# Mutating a nanobody against Simiduia TusB

A tyrosine at the very end of the target chain marked one edge of the site, which ran back along a strand and across neighboring helices. The target was the sulfurtransferase complex subunit TusB from Simiduia, and the binder was a nanobody (VHH).

Target sequence: MTTLHIVSKSLANADVQIALVTAQKKDAIVLIGDAVYALFDKSTIETKAKIFALSPDLNARGLDISTDTIQTIVELVDYAGFVKLTESHHPIVSWY

Starting nanobody: EVQLVESGGGLVQPGGSLRLSCAASGRTARTLFMGWYRQAPGKGRELVAGILVESGLTGYADSVKGRFTISRDNAKNTLYLQMNSLRPEDTAVYYCAFLVPPTRTPPAVVHRYWGQGTLVTVSS

Predicted structure:
């Protein structure tokens, strides 16, 4: 199973946290919108899945992780990268 | 269920303009992404322009930046692609696509819906 989880508000939500804990290594989680703030609360980021964050949403909020160790577990994607994630994963699940 | 219907394609000379429309019907609430794709003969389908609905953030393929503009009208539930300075290389069938959760309650399984396409031919 190669599920994409799109999270747009918060990783702290209990149902989202259950999804993170049960996710498989081939699964992906992409943080968009306000969910990008989770990169500054690493306690909510515990998962086997690969974690992505939409860099335009970081930029829109004035957030910079270029000097933060979170970059070792999060891959930044641009607009084209986000679209590719939605095309390479099935099912796609949205958390808002 | 969501239905998408494209219109506005046609034959146009190089340097001309066209405006594509994508009329959406059905349950489009909570749409995450709206985009225009195109497929030239013998080639794969490629993303041309898109909107992330929540933020309003737009993006374009490098080959169309500065020439194409994506926009939407929420009241009419319609997505547009304004295509200016058209080139023969823009000749393709253009499709709109929406990524739409089918329910309001998370977790919501997201579906990608496609229109049937509209042909754009740029030729002398």
């Amino acid at each position: 199973m190669t599920t994409l989880h799109i999270v747009s508000k918060s990783l702290a939500n209990a149902d989202v946290q259950i999804a993170l804990v049960t996710a498989q290594k081939k699964d992906a989680i992409v943080l968009i919108g306000d969910a990008v703030y989770a990169l500054f609360d690493k306690s909510t980021i515990e998962t086997k899945a690969k974690i992505f964050a939409l860099s335009p949403d970081l930029n829109a909020r004035g957030l910079d992780i270029s000097t933060d160790t979170i970059q070792t577990i999060v891959e930044l994607v641009d607009y084209a990268g986000f679209v590719k994630l939605t095309e390479s994963h099935h099912p796609i699940v949205s958390w808002y | 269920e969501v239905q998408l219907v494209e219109s506005g394609g046609g034959l146009v000379q190089p340097g001309g303009s066209l405006r594509l429309s994508c009329a959406a019907s059905g349950r489009t609430a909570r749409t995450l992404f709206m985009g225009w794709y195109r497929q030239a003969p013998g080639k794969g389908r490629e993303l041309v322009a898109g909107i992330l609905v929540e933020s309003g953030l737009t993006g374009y393929a490098d080959s169309v930046k500065g020439r194409f503009t994506i926009s939407r009208d929420n009241a009419k539930n319609t997505l547009y692609l304004q295509m200016n300075s058209l080139r023969p290389e823009d000749t393709a069938v253009y499709y709109c696509a929406f990524l739409v959760p089918p329910t309001r309650t998370p977790p919501a399984v997201v579906h990608r819906y496609w229109g049937q396409g509209t042909l754009v031919t740029v030729s002398s």

All structures and binding effects here were computed, not measured, and may be mistaken. Nanobody residues are numbered sequentially, not by an antibody scheme.

## 1. R112I

R112I was likely a major setback. In CDR3, Arg112 had packed against target Thr86 and hydrogen-bonded to it, including to its backbone. Isoleucine's side chain cannot form such bonds, which may be why the mutant could not be placed reliably on the target.

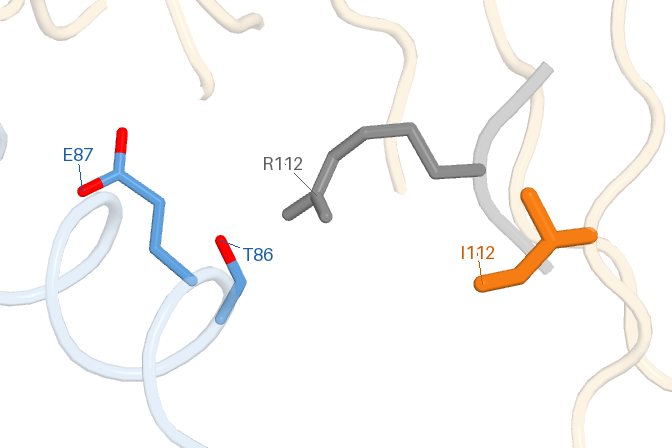
R112I beside target Thr86 and Glu87, with the old side chain gray, the new one orange and target residues blue. In every panel, a dashed line is a polar contact in that particular model; the text follows the consensus of the predictions, so the two can differ.

## 2. L52D/S55T

L52D/S55T yielded a binder predicted to grip less firmly than the running best. In CDR2, Leu52 had rested against target Leu54, Tyr79 and Phe82, whereas Asp52 kept only Tyr79 and sat near the like-charged target Asp57. Thr55 merely grazed the target. Lost packing and repulsion were plausible causes, though the mutations were not separated.

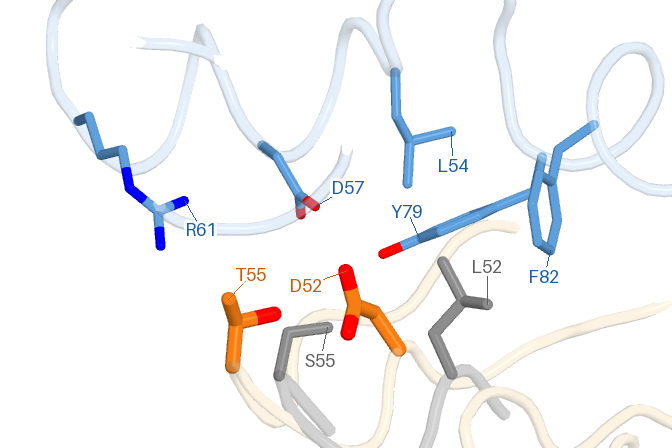
L52D/S55T with target Leu54, Asp57, Arg61, Tyr79 and Phe82.

## 3. L57T

With L57T, the target was expected to be held about as tightly. The shorter CDR2 side chain kept target Pro56 but lost target Tyr79, which framework Leu47 picked up, perhaps in compensation. Leu57 was retained.

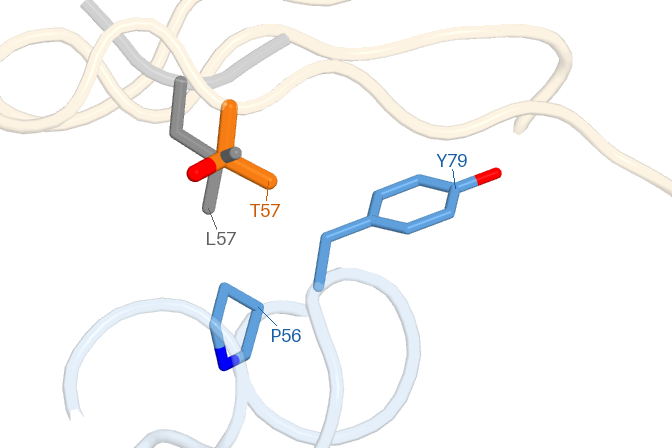
L57T with target Pro56 and Tyr79.

## 4. L32I

For L32I, predicted affinity held steady. Leu32 in CDR1 had brushed target Ile6 and Ser94, and its isomer added only a faint contact with target Phe82. The starting design remained the running best.

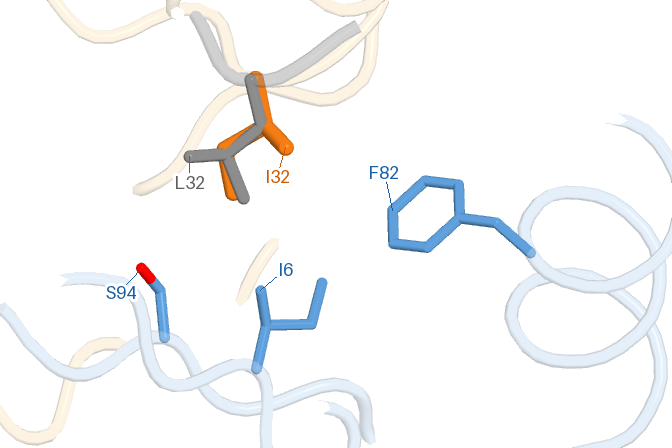
L32I near target Ile6, Phe82 and Ser94.

## 5. G50S/I51L

G50S/I51L was likely a setback. Neither CDR2 residue had made a stable target contact, and the mutant's binding pose was uncertain, so the contacts offered no explanation.

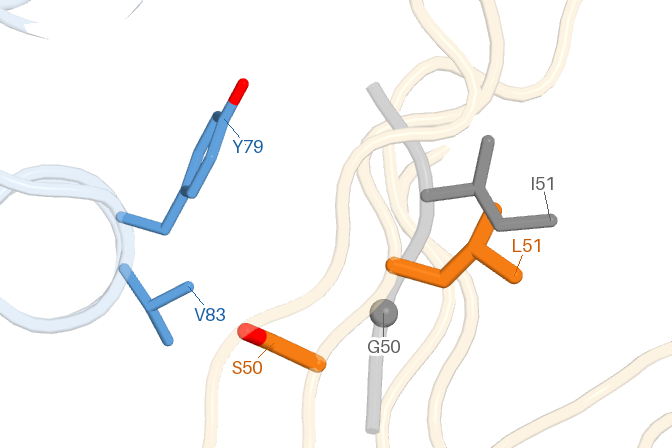
G50S/I51L with target Tyr79 and Val83.

## 6. P101T/R104P

P101T/R104P gave a firmer predicted grip and became the running best. In CDR3, Thr101 only skimmed target Ser94, and Pro104 gave up Arg104's backbone hydrogen bond to target Tyr96. Binder Leu47 replaced Leu57 against target Tyr79. These contacts did not explain the gain; proline may have stiffened the loop, but neither mutation was tried alone.

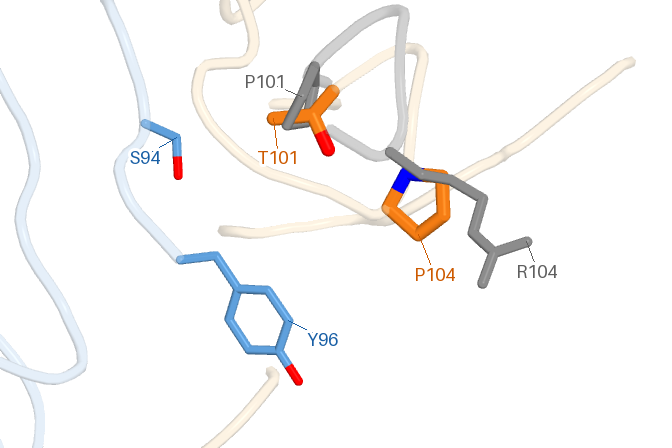
P101T/R104P beside target Ser94 and Tyr96.

## 7. E54I/S55D

With E54I/S55D, the target was expected to be held more tightly, and both CDR2 mutations were carried forward. Ser55 had lacked a stable contact, whereas Asp55 formed a salt bridge with target Arg61, despite lying near target Asp57. Ile54 traded glutamate's light contacts with target Ser8 and Lys9 for light ones with Ser8, Ile32 and Tyr96. Binder Leu52 also gained packing against target Ile32.

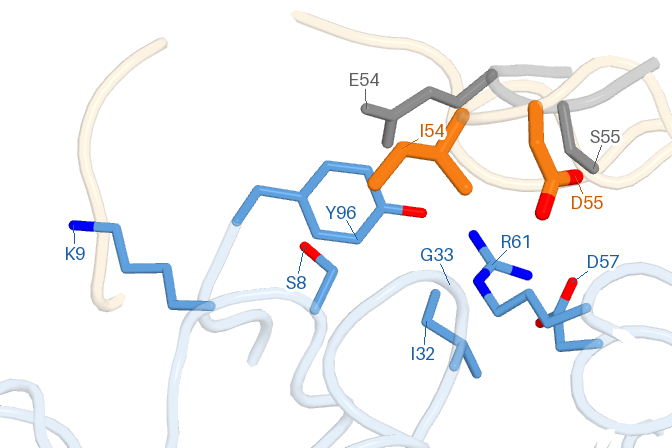
E54I/S55D among target Ser8, Lys9, Ile32, Asp57, Arg61 and Tyr96.

## 8. D55S

For the reversion D55S, predicted affinity declined. Serine lost the salt bridge to target Arg61, while packing elsewhere showed both gains and losses. Attraction to that arginine had apparently outweighed repulsion from target Asp57.

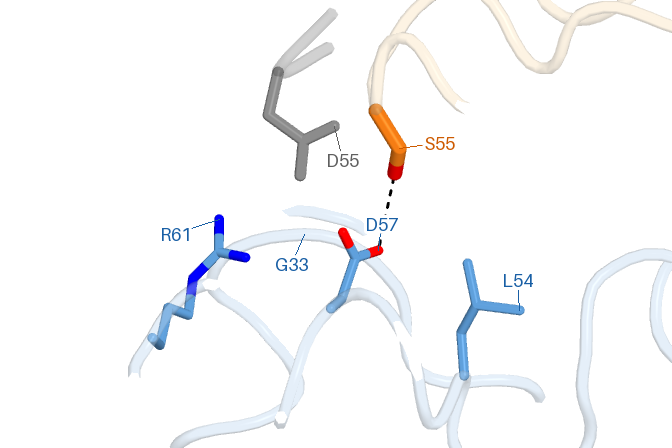
D55S with target Gly33, Leu54, Asp57 and Arg61.

## 9. I54S/D55S

I54S/D55S was likely a large step backward. The bridge to target Arg61 vanished again, Ser54 made no lasting contact, and binder Phe33 left target Tyr79. The drop exceeded that of D55S alone, suggesting that the losses compounded.

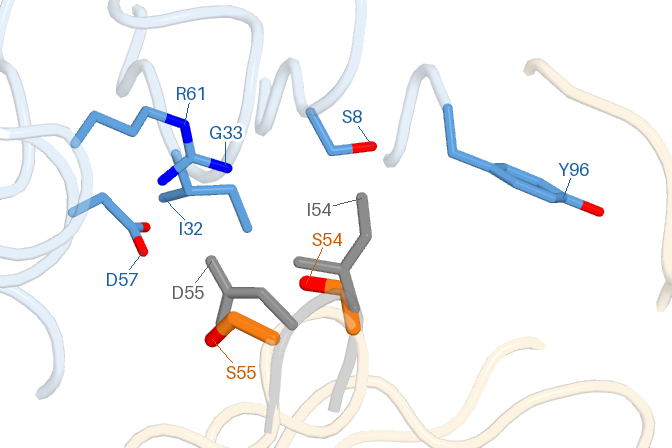
I54S/D55S among target Ser8, Ile32, Asp57, Arg61 and Tyr96.

## 10. I54S

I54S alone yielded a binder modelled to grip less firmly. Serine lost isoleucine's glancing contacts with target Ser8, Ile32 and Tyr96. Even loose coverage of this partly hydrophobic patch therefore seemed useful.

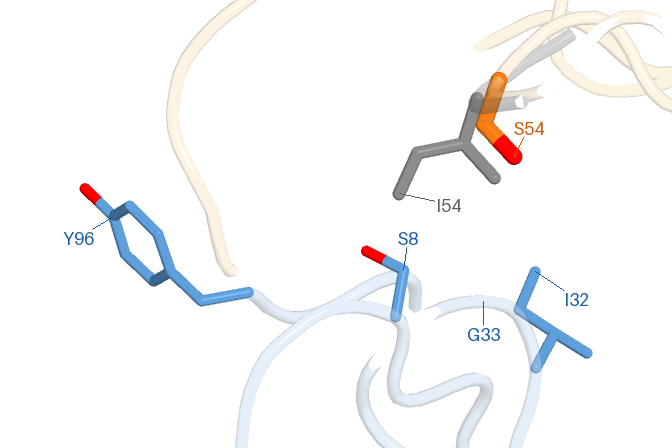
I54S near target Ser8, Ile32, Gly33 and Tyr96.

## 11. L57G

With L57G, the target was expected to be held more weakly. Leu57 had by now settled against target Asp57 and Ala60. Glycine kept the backbone hydrogen bond to target Tyr79 but lost that packing, and binder Phe33 lost its contact with the same tyrosine. Since threonine had been tolerated earlier, the position seemed to need some side chain, though not necessarily leucine.

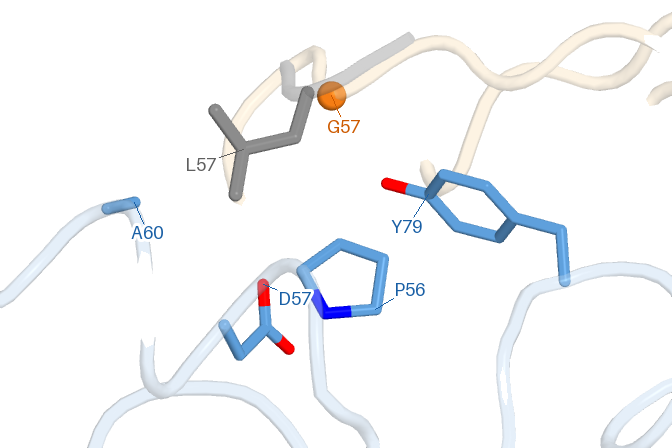
L57G with target Pro56, Asp57, Ala60 and Tyr79.

## 12. R30G

For R30G, predicted affinity improved, making it the running best. Arg30 in CDR1 had leaned on target Tyr96, and glycine made no stable contact. However, binder Ala108 now packed against that tyrosine, binder Leu32 against target Ile6, and binder Ile54 against target Ile32. Removing the long side chain may have let the loops seat more closely.

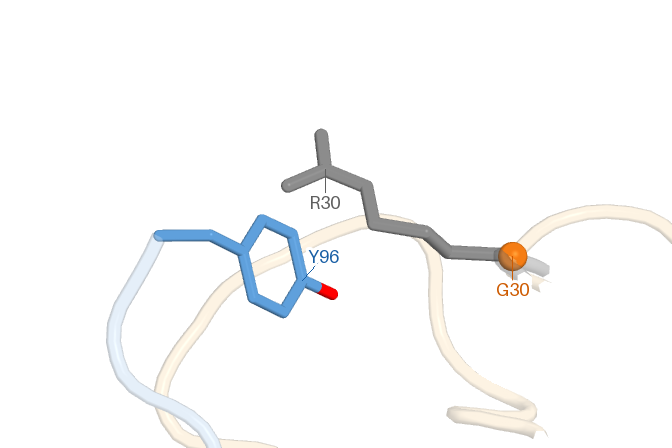
R30G beside target Tyr96.

## 13. L99M

L99M was likely a setback. Leu99 in CDR3 had spanned target Phe82 and Thr86, whereas methionine kept only Thr86. Binder Ile54 also lost its packing against target Ile32. Branched leucine probably fitted this helix face better than the more flexible methionine.

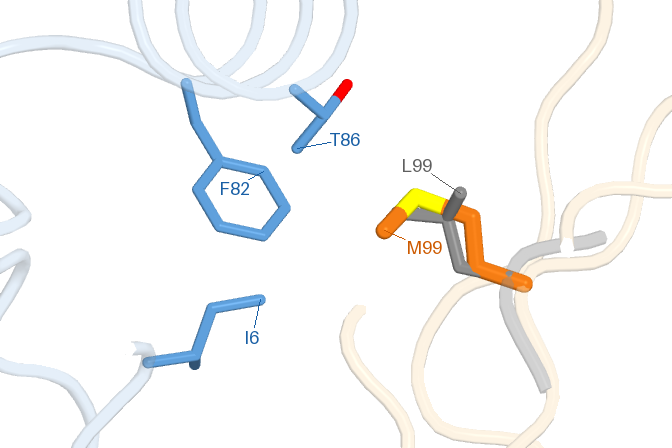
L99M with target Ile6, Phe82 and Thr86.

## 14. G50F/P107M

G50F/P107M produced a far weaker predicted grip. Gly50 had lain just within reach of target Tyr79, and Pro107 in CDR3 had rested on target Trp95. No dependable pose emerged for the mutant. Crowding by phenylalanine or loss of the rigid proline could each have been responsible.

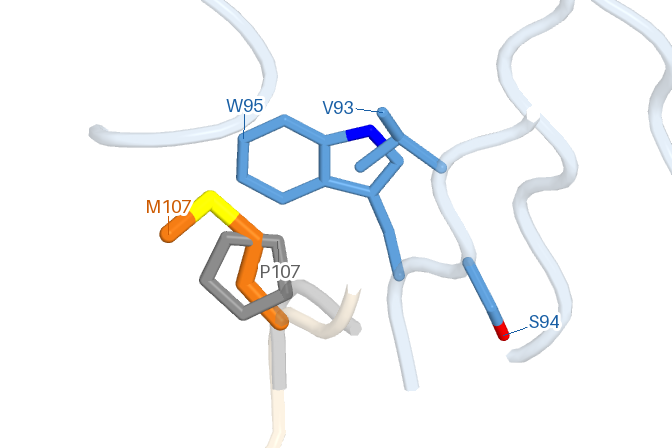
P107M beside target Val93, Ser94 and Trp95.

## 15. G50N

With G50N, a tighter hold on the target was predicted, and the mutation was kept. Asn50 packed against target Tyr79, which glycine had hardly reached. That apparently outweighed the loss of binder Phe33's packing and Leu57's backbone hydrogen bond to the same tyrosine, and of binder Leu52's contact with target Ile32. Asparagine may have suited the available space, although serine and phenylalanine had been tried only in double mutants.

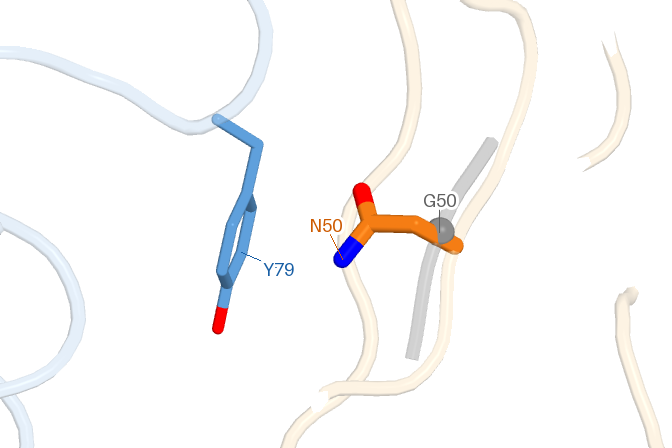
G50N beside target Tyr79.

## 16. F33M/I54M

For F33M/I54M, predicted affinity fell sharply. In CDR1, Phe33 had covered target Phe82 and Val83, but Met33 kept only Phe82. Binder Leu32, Tyr37 and Leu47 lost packing against target Ile6, Val83 and Tyr79, respectively. Met54 packed against target Ser8 and Ile32, and new hydrogen bonds appeared elsewhere, evidently without compensating. Losing the aromatic ring may have loosened the hydrophobic center, but neither mutation was isolated.

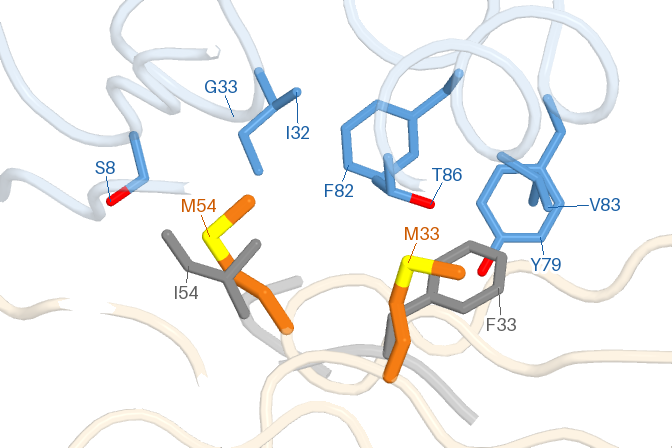
F33M/I54M among target Ser8, Ile32, Tyr79, Phe82 and Val83.

## 17. L57K/A108S

L57K/A108S was likely a severe setback. Lys57 lost leucine's packing against target Asp57 and Ala60. Ser108 preserved the backbone pairing with target Ser94, but neither it nor binder Pro106 still packed against target Tyr96. Both mutations made a packing residue more polar, and either could have driven the decline.

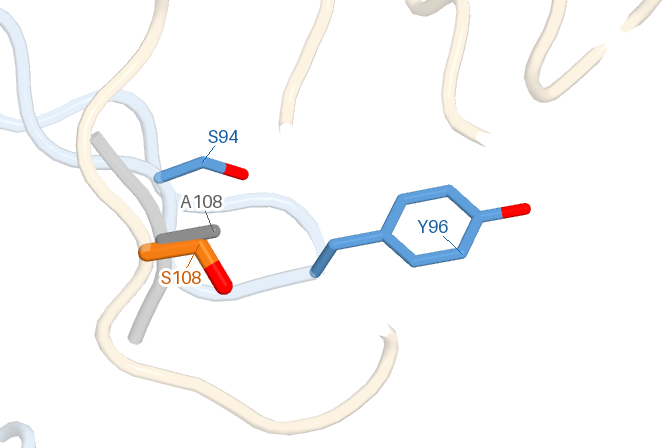
A108S beside target Ser94 and Tyr96.

## The resulting design

The best design overall was mutant 15, which carried R30G/G50N/E54I/S55D/P101T/R104P. It was predicted to bind far better than the start, with a confidently modelled interface.

Final nanobody: EVQLVESGGGLVQPGGSLRLSCAASGRTAGTLFMGWYRQAPGKGRELVANILVIDGLTGYADSVKGRFTISRDNAKNTLYLQMNSLRPEDTAVYYCAFLVTPTPTPPAVVHRYWGQGTLVTVSS

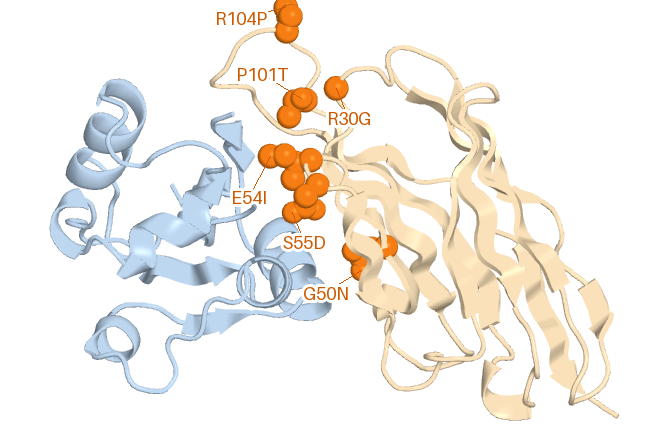
The final complex, with the target pale blue, the binder pale orange and side chains that differ from the start as orange spheres.

## What this target wants from a binder

The predictions favored largely hydrophobic coverage of the target helix bearing Tyr79, Phe82, Val83 and Thr86. The binder supplied aromatic Phe33 and Tyr37, leucines at 47, 52 and 99, and a medium-sized Asn50, while Arg112 hydrogen-bonded to target Thr86.

Along the target's terminal strand, the favored designs paired the backbones of binder Ala108 and Val110 with target Ser94 and Ile92, and laid binder Pro106 and Pro107 against target Tyr96 and Trp95. In CDR2, the models preferred an acid at 55 facing target Arg61, isoleucine over serine at 54, and a side chain able to pack at 57. At binder position 30, glycine was favored over arginine.

The predictions argued against removing the binder's polar anchors at 55 and 112, stripping the side chain at 57, or replacing Leu99 with methionine. Less certainly, because each came in a double mutant, they also disfavored aspartate at 52, phenylalanine at 50, methionine at 33 or 107, lysine at 57 and serine at 108.